The starting design is an antibody Fv that finds no well-defined seat on its target, the putative uncharacterized protein F40H6.5 of Caenorhabditis elegans. Every structure and every effect on binding described here is computed, not measured.

Target sequence: RMVNFANVMEVGDNITITGHIWQNASESTFNLYVGMDPKYLQSYISIHINMRWATDGIVYNYFWGMWNYQFESYSTRPFSRGLPYVLSVVRGINYYDVYGNGQFIKKFGIIGSVALHQVGAMYGYQQWNIDTVKMN

Starting design: VH: QVQLVQSGAEVKKPGASVKVSCKASGYTFTDYYAMAWVRQAPGQGLEWMGLINPSGGSTWYAQKFQGRVTMTRDTSTSTVYMELSSLRSEDTAVYYCARGPYSSSWYEGTNWFDPWGQGTLVTVSS VL: EIVLTQSPDFQSVTPKEKVTITCQASQSIYSYLLWYQQKPDQSPKLLIKYASQSFSGVPSRFSGSGSGTDFTLTINSLEAEDAATYYCQQYYSTPPLTFGGGTKVEIK

In silico complex, binder last:
């Protein structure tokens, strides 16, 4: 599910998505994109959140024309296949705070070159349903 | 069937500029995250110069070339361009364009280059 | 910037013999290493990705190994058409992407 924001994401903004994980899910992904009208498959990603359901973890990175595996980081997740979920991403000055089912799970640092760019969209995809999207 | 065809060899004097073209065919030009430029001085190894996103035109340059290199593209002709200014004799090299990865959801399918163009020799003679 | 040091710079090898090329990174790059082949007067071609995974159409005599800082490309029985220069490339830390200095392999 793709959502273009009416305004750039600002410090303190919170994006919350809700839905259900597929019973047989292998992978589920949420991205925040740079730009007000991004070409989602070809645009820079400010935060990439990738759930690998064969393990107990979440992989975090960003994309700026190439993946930078040096900045790959990891957290555990409070989500389970076949269950509902709530994912929240809160913009800080140079970071995102990520919450799963109300629980803090990750502070993801935004590198300087990516932090100079405005975030204008989200895209959530693969083996989960996204039922609601709310930005405060 | 996928091809990158570059413009012909050039001879330049120090202080001049050169603009090399790279025309893509056999695939959807804007479906790939990057077109990279890499050079190879005679008898030397490979040196990455930077990249351009073919769809949005965003560029990213190696620090060594920042301020001297400009990369552009024309989506209507599926062509990327690399312009290097203030040429010096050490800029004598073969310049290659190379296609980066397909734009996809696959995190692991990533930062390698295939195919490469045939190369463009730029000679800077004093 | 991550420096890749290849060794040796040059090998002259009898056909059918084993060729071993090393690449050492200045810091751990885990397995984010590529190997390219460049034949004389040709552009580079990708051989190995992720340190050990053969790219499509690469002959089975080519294999890659290693992780961390020390990597090896092996040609287990050299063929005449394998005369080329071989380059490693890291893709762990960008920018910049960096290449090794190359290893030239000739037929003795």
């Amino acid at each position: 599910r793709m959502v273009n924001f009416a305004n750039v994401m600002e410090v303190g903004d919170n994006i919350t998505i809700t839905g259900h994980i597929w019973q047989n899910a292998s992978e589920s992904t949420f991205n925040l994109y740079v730009g007000m009208d991004p070409k989602y498959l070809q645009s820079y990603i400010s935060i990439h959140i990738n759930m690998r359901w064969a393990t107990d973890g979440i992989v975090y990175n960003y994309f700026w024309g190439m993946w930078n595996y040096q900045f790959e980081s990891y957290s555990t997740r409070p989500f389970s296949r076949g269950l509902p979920y709530v994912l929240s991403v809160v913009r800080g000055i140079n970071y995102y705070d990520v919450y799963g089912n109300g629980q803090f799970i990750k502070k993801f640092g935004i590198i300087g070159s990516v932090a100079l760019h405005q975030v204008g969209a989200m895209y959530g995809y693969q083996q989960w349903n996204i039922d609601t999207v709310k930005m405060n | 069937q996928v091809q990158l065809v570059q413009s012909g060899a050039e001879v330049k004097k120090p202080g001049a500029s050169v603009k090399v073209s790279c025309k893509a065919s056999g695939y959807t030009f804007t479906d790939y995250y990057a077109m990279a430029w890499v050079r190879q001085a005679p008898g030397q190894g490979l040196e990455w110069m930077g990249l351009i996103n073919p769809s949005g035109g965003s560029t990213w340059y190696a620090q060594k070339f920042q301020g001297r290199v400009t990369m552009t593209r024309d989506t209507s002709t599926s062509t990327v361009y690399m312009e290097l200014s203030s040429l010096r004799s050490e800029d004598t090299a073969v310049y290659y364009c190379a296609r980066g990865p397909y734009s996809s959801s696959w995190y692991e399918g990533t930062n390698w280059f295939d195919p490469w163009g045939q190369g463009t020799l730029v000679t800077v003679s004093s | 910037e991550i420096v890749l040091t290849q060794s040796p710079d040059f090998q002259s090898v009898t056909p059918k013999e084993k060729v071993t090329i090393t690449c050492q990174a200045s810091q751990s790059i885990y397995s984010y290493l590529l190997w390219y082949q460049q034949k004389p007067d040709q552009s580079p071609k990708l051989l190995i990705k992720y340190a050990s995974q053969s790219f499509s159409g690469v002959p089975s005599r080519f294999s890659g190994s290693g992780s961390g800082t020390d990597f090896t490309l092996t040609i287990n029985s050299l063929e005449a058409e394998d005369a080329a220069t071989y380059y490693c490339q890291q893709y762990y830390s960008t920018p910049p992407l960096t290449f090794g200095g190359g290893t030239k392999v000739e037929i003795k």

Residues are numbered sequentially along each chain, not by an antibody scheme, and binder residues are marked VH or VL. Each mutant is compared with its parent, the best design up to that point.

## Mutant 1: VH T30K/Y33S/Y107W and VL Y92G

These replacements add a positive charge to CDR-H1, trade tyrosines for small residues in CDR-H1 and CDR-L3, and enlarge a ring in CDR-H3. With the parent's placement uncertain, the old residues have no assignable partners. Predicted binding stays level, as poor as before. The mutant also lacks a defined placement, and the starting design remains the parent.

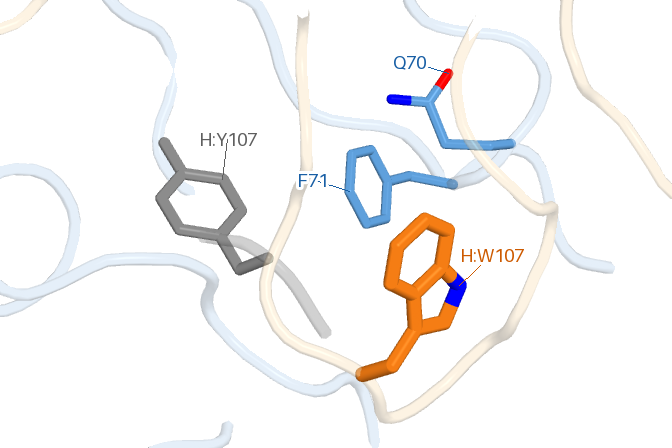
VH Y107W near target Q70 and F71, with the parent overlaid on the mutant complex, the old side chain in gray, the new in orange and target residues in blue. Dashes in these pictures mark polar contacts in a single prediction; only those that persist from model to model count as bonds in the text.

## Mutant 2: VH D31S/Y32S/S104R and VL Y30G/T94Y

Side chains shrink in CDR-H1 and CDR-L1, while CDR-H3 receives an arginine and CDR-L3 a tyrosine. Again the old contacts are unknown. The prediction is slightly better. The binder still has no reliable orientation, so contacts cannot explain the small gain. All five replacements pass into the new parent.

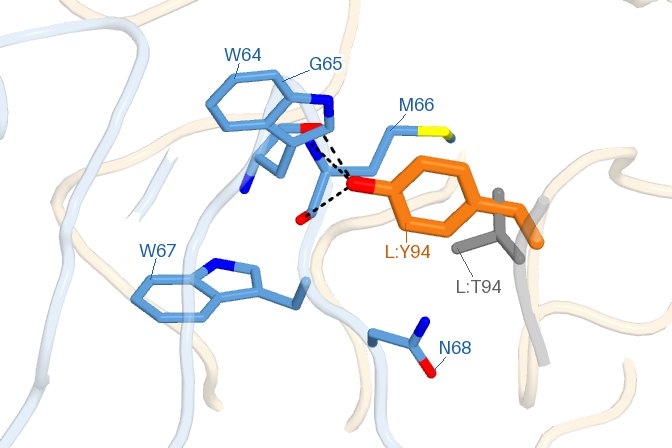
VL T94Y beside the target stretch from W64 to N68.

## Mutant 3: VH S31H/S58R/N111L and VL Y32I

Two serines give way to larger polar residues, and an asparagine and a tyrosine to aliphatic ones. None has an established partner in the parent. After these replacements, the binder is expected to hold the target more loosely than the parent does. Its placement remains too uncertain to suggest a cause, and the set is dropped.

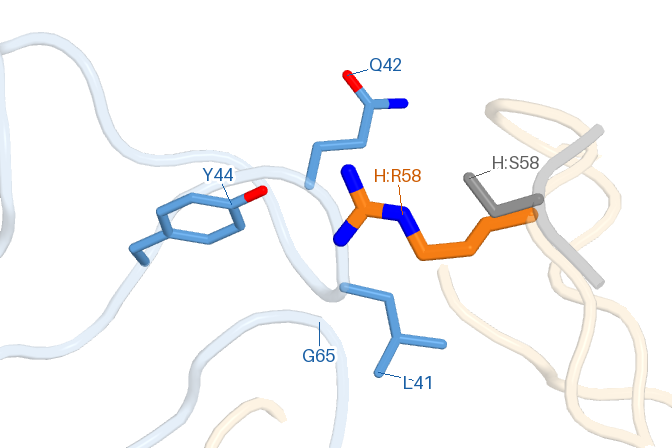
VH S58R near target L41, Q42, Y44 and G65, with the parent overlaid on the mutant complex.

## Mutant 4: VH R104S/W112Y/P115Y and VL Y94T

VH 104 and VL 94 return to their starting residues, and two tyrosines enter the end of CDR-H3. The outgoing residues have no dependable contacts. Predicted binding rises, and the mutant becomes the parent.

A defined interface now appears. VH S104 hydrogen-bonds to the backbone of target Y40 and fits against target I45 and F63. VL T94 rests on target M66, and its backbone bonds to target N68. Small side chains plausibly allow a close approach here. VH Y112 and Y115 make no lasting contact with the target, though they could shape the loop. This mutant alone cannot divide the credit among the four replacements.

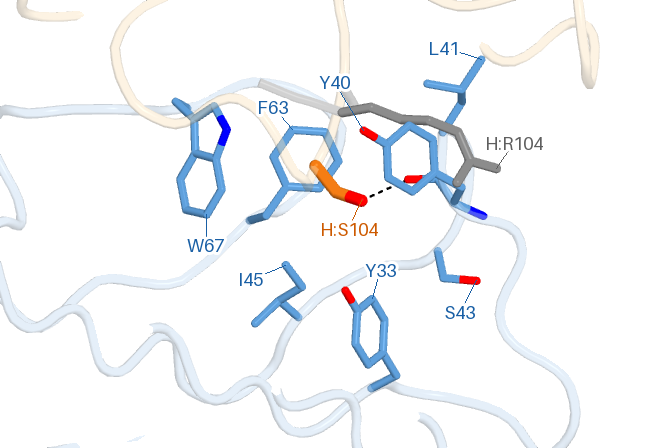
VH R104S among target Y40, L41, S43, I45 and F63, with the parent overlaid on the mutant complex.

## Mutant 5: VH E108L/Y112W/Y115P

VH E108, which forms a salt bridge with target R52, becomes leucine, and the two non-contacting tyrosines revert. The computed verdict is worse. The defined placement is lost, and the parent is kept. Leucine cannot pair with the arginine's charge, but the reversions could equally account for the decline.

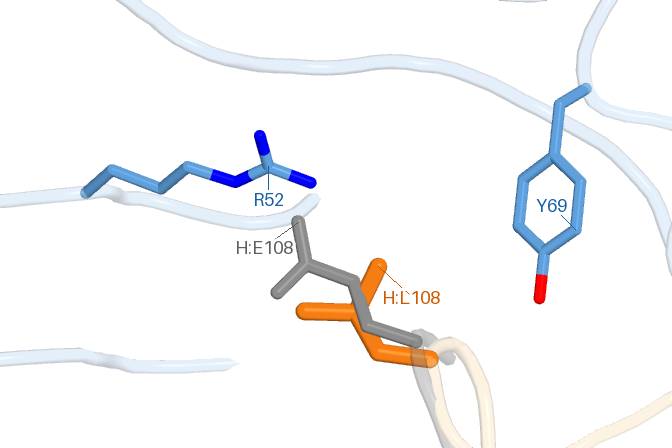
VH E108L with target R52 and Y69.

## Mutant 6: VH A34Y/Y112W/Y115P

The same two reversions accompany a tyrosine in place of VH A34 in CDR-H1. None of the old residues consistently touches the target. In the model, this binder holds on far more loosely than the parent. It loses its defined placement despite retaining VH E108, which casts suspicion on the shared reversions, although a bulky ring at VH 34 may also crowd the binder's own loops. Nothing is carried forward.

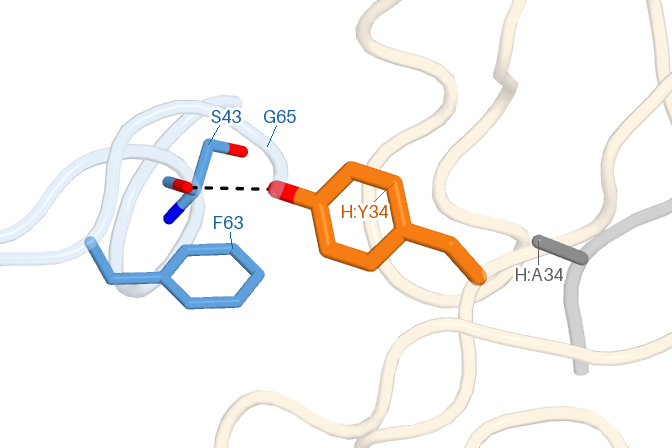
VH A34Y with target S43, F63 and G65.

## Mutant 7: VL P95F

VL P95, a CDR-L3 residue with no regular target partner, becomes phenylalanine. Predicted binding stays about level. The ring lies against target N68 and F71, and VL T94 exchanges its backbone hydrogen bond to target N68 for another bond to that residue. CDR-H3 gains a bond to target Y40 and loses one to target W67. The changes seem to amount to an even trade, and the proline stays.

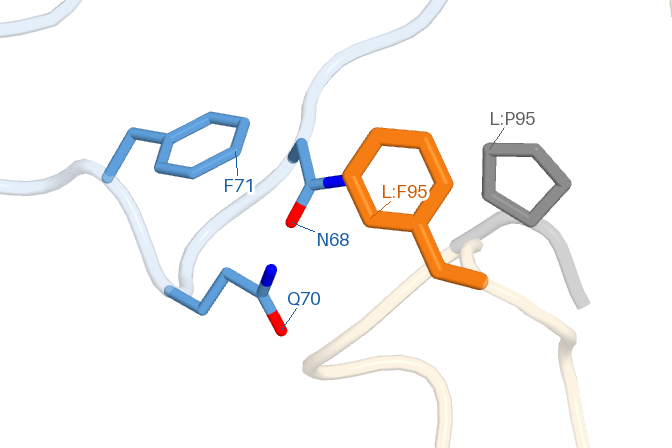
VL P95F near target N68, Q70 and F71, with the parent overlaid on the mutant complex.

## Mutant 8: VL G30R

VL G30 in CDR-L1 makes no persistent contact, and arginine adds both reach and charge. The prediction shows no real difference. The arginine nonetheless forms a salt bridge with target E72 and hydrogen-bonds to target Y74 and the backbone of target Y69, while VH picks up contacts elsewhere. The cost of desolvating and ordering a long charged side chain may offset these gains. The parent is unchanged.

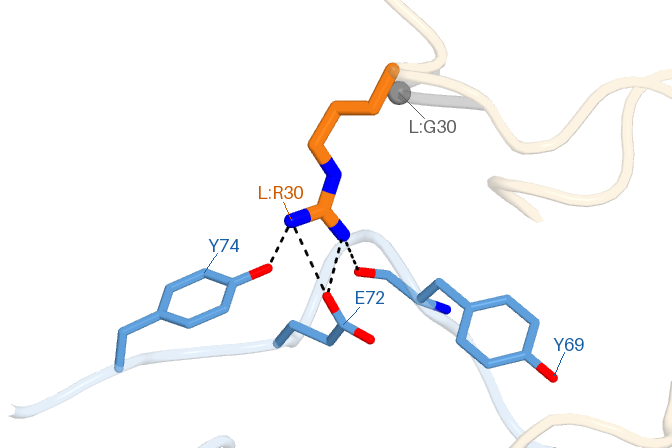
VL G30R with target Y69, E72 and Y74.

## Mutant 9: VH S55Y and VL G30R

Arginine again replaces the non-contacting VL G30, now alongside tyrosine in place of VH S55, a CDR-H2 residue that hydrogen-bonds to target Q42. The binder is predicted to hold the target more tightly than the parent does, and both replacements are carried forward.

VH Y55 lies against target K39 and Q42, and VH N53 now supplies a hydrogen bond to that glutamine. VL R30 again engages target E72 and Y74. Since the arginine alone makes little difference, the tyrosine probably brings the gain, possibly in concert with it. A flat ring is well suited to covering the methylene groups of lysine and glutamine.

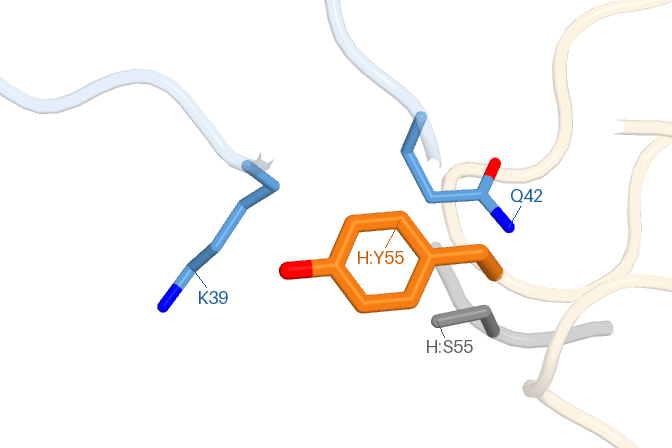
VH S55Y with target K39 and Q42.

## Mutant 10: VH Y55I

The ring that spans target K39 and Q42 is exchanged for a branched aliphatic group. Predicted binding drops. Isoleucine touches only Q42 of the pair. VH S31 and S103 lose hydrogen bonds to target Q42 and L41, and VH L51 parts from target M66, although CDR-H3 gains contact with target R52 and V59. Hydrophobicity alone appears insufficient at VH 55, where tyrosine offers a reach that serine and isoleucine lack. The tyrosine stays.

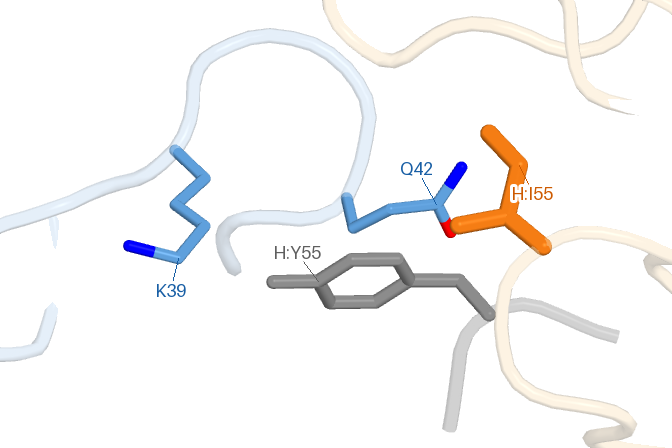
VH Y55I with target K39 and Q42.

## Mutant 11: VH Y115P

VH Y115, which has no stable contact with the target, reverts to proline on its own. The computed result is far worse, and the parent stands.

Proline does not engage the target either, yet contacts change elsewhere. VH N53 switches from target Q42 to Y44, VH S58 meets target Y44 and W64, and VH W60 and Y102 lose their packing against target G65 and F63, respectively. The likely cause is indirect: proline restricts the backbone and removes both an amide hydrogen and an aromatic ring at the base of CDR-H3, which may alter how the loop is presented. This replacement could explain much of the decline in mutants 5 and 6.

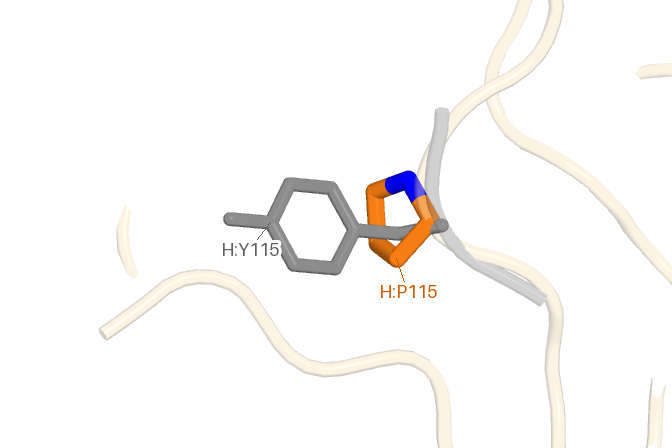
VH Y115P, with the parent overlaid on the mutant complex and no target residue close enough to draw.

## Mutant 12: VH Y112W

The other non-contacting tyrosine, VH Y112, reverts to tryptophan. The binder is expected to hold on about as tightly as the parent. VH T110 gains a hydrogen bond to the backbone of target W67, while VH Y102 and S103 lose bonds to the target backbone and VH E108 loses its salt bridge with target R52. Either ring thus seems acceptable at VH 112, and the salt bridge may be dispensable. The parent keeps its tyrosine.

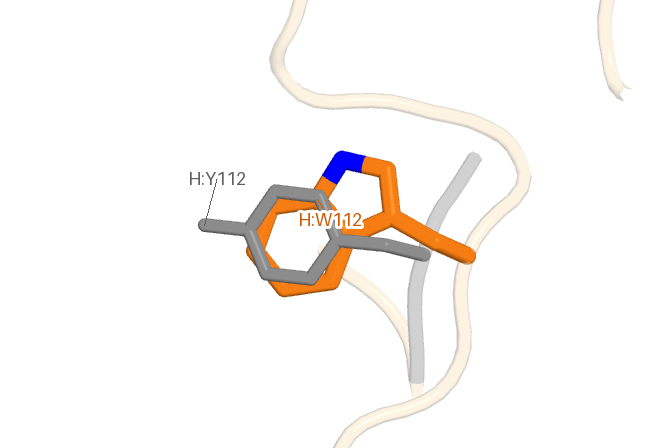
VH Y112W, with no target residue near enough to show.

## Mutant 13: VH W106R/Y112W

VH W106 only grazes target W67. It becomes arginine, together with the same reversion of the non-contacting VH Y112. Modelled binding stays roughly level. The arginine brushes target W67 just as lightly, VH Y107 gains contact with target R52, and hydrogen bonds to target L41 and Q42 are lost. VH 106 probably tolerates so different a side chain because it lies at the fringe of the interface. Neither replacement is kept.

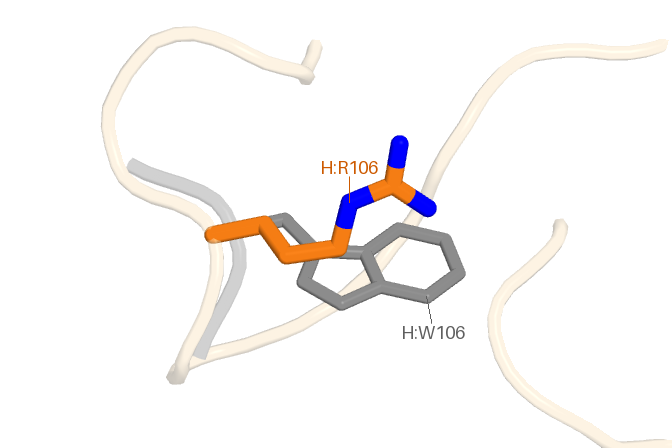
VH W106R in the mutant carrying VH Y112W, with no target residue close enough to draw.

## Mutant 14: VH W106R/Y115P

Arginine again replaces the tryptophan that skims target W67, this time with proline in place of the non-contacting VH Y115. The prediction is worse. VH R106 still makes only glancing contact, but the binder shifts on the target. VH S32 takes up target Q42, while VH S31, N53 and Y55 let go of it. Given mutants 11 and 13, the proline is the likelier cause, and the parent is retained.

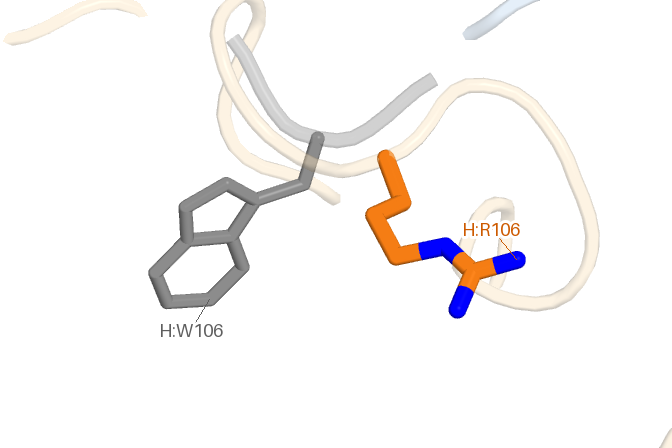
VH W106R in the mutant carrying VH Y115P, with no target residue near enough to show.

## The resulting design and its target

The best design is mutant 9, which differs from the start by VH D31S/Y32S/S55Y/W112Y/P115Y and VL Y30R. Its predicted binding is far better than that of the starting design, and its interface is modelled with moderate confidence.

Final design: VH: QVQLVQSGAEVKKPGASVKVSCKASGYTFTSSYAMAWVRQAPGQGLEWMGLINPYGGSTWYAQKFQGRVTMTRDTSTSTVYMELSSLRSEDTAVYYCARGPYSSSWYEGTNYFDYWGQGTLVTVSS VL: EIVLTQSPDFQSVTPKEKVTITCQASQSIRSYLLWYQQKPDQSPKLLIKYASQSFSGVPSRFSGSGSGTDFTLTINSLEAEDAATYYCQQYYSTPPLTFGGGTKVEIK

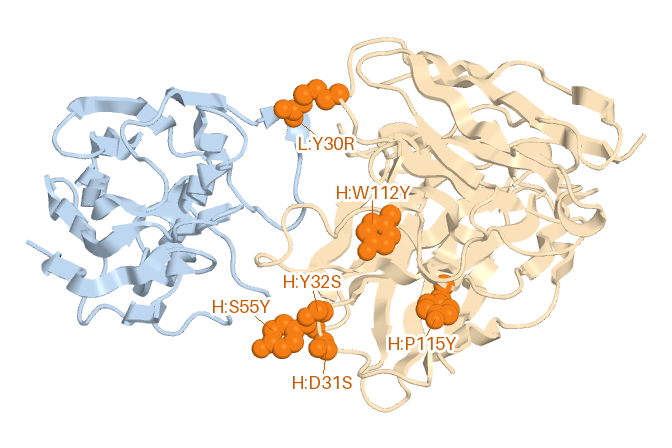
The whole final complex, with the target in pale blue, the binder in pale orange and side chains that differ from the start as orange spheres.

The predictions favor a binder that covers the target's exposed aromatic residues and hydrogen-bonds to the backbone of two target loops, K39 to I45 and F63 to N68. CDR-H3 carries the center. Small hydroxyl residues at VH 103 to 105 bond to the first loop, VH Y102 covers target F63 and G65, and VH Y107 sits among target H48, N61, W67, Y69 and E72. Around them, VL Y32, Y91 and Y92 gather on target Y69, while VH L51, VH W60 and VL T94 meet target M66. Most of these roles are read from the modelled structure and are not tested by single replacements.

The most direct comparisons favor tyrosine at VH 55, against target K39 and Q42, and tyrosine at VH 115, where it appears to support CDR-H3 without engaging the target. Arginine at VL 30 complements target E72 but brings no clear predicted gain alone, and VH 106, VH 112 and VL 95 tolerate the alternatives tried. The choices to avoid, as far as the predictions go, are a shorter side chain such as serine or isoleucine at VH 55 and, above all, proline at VH 115.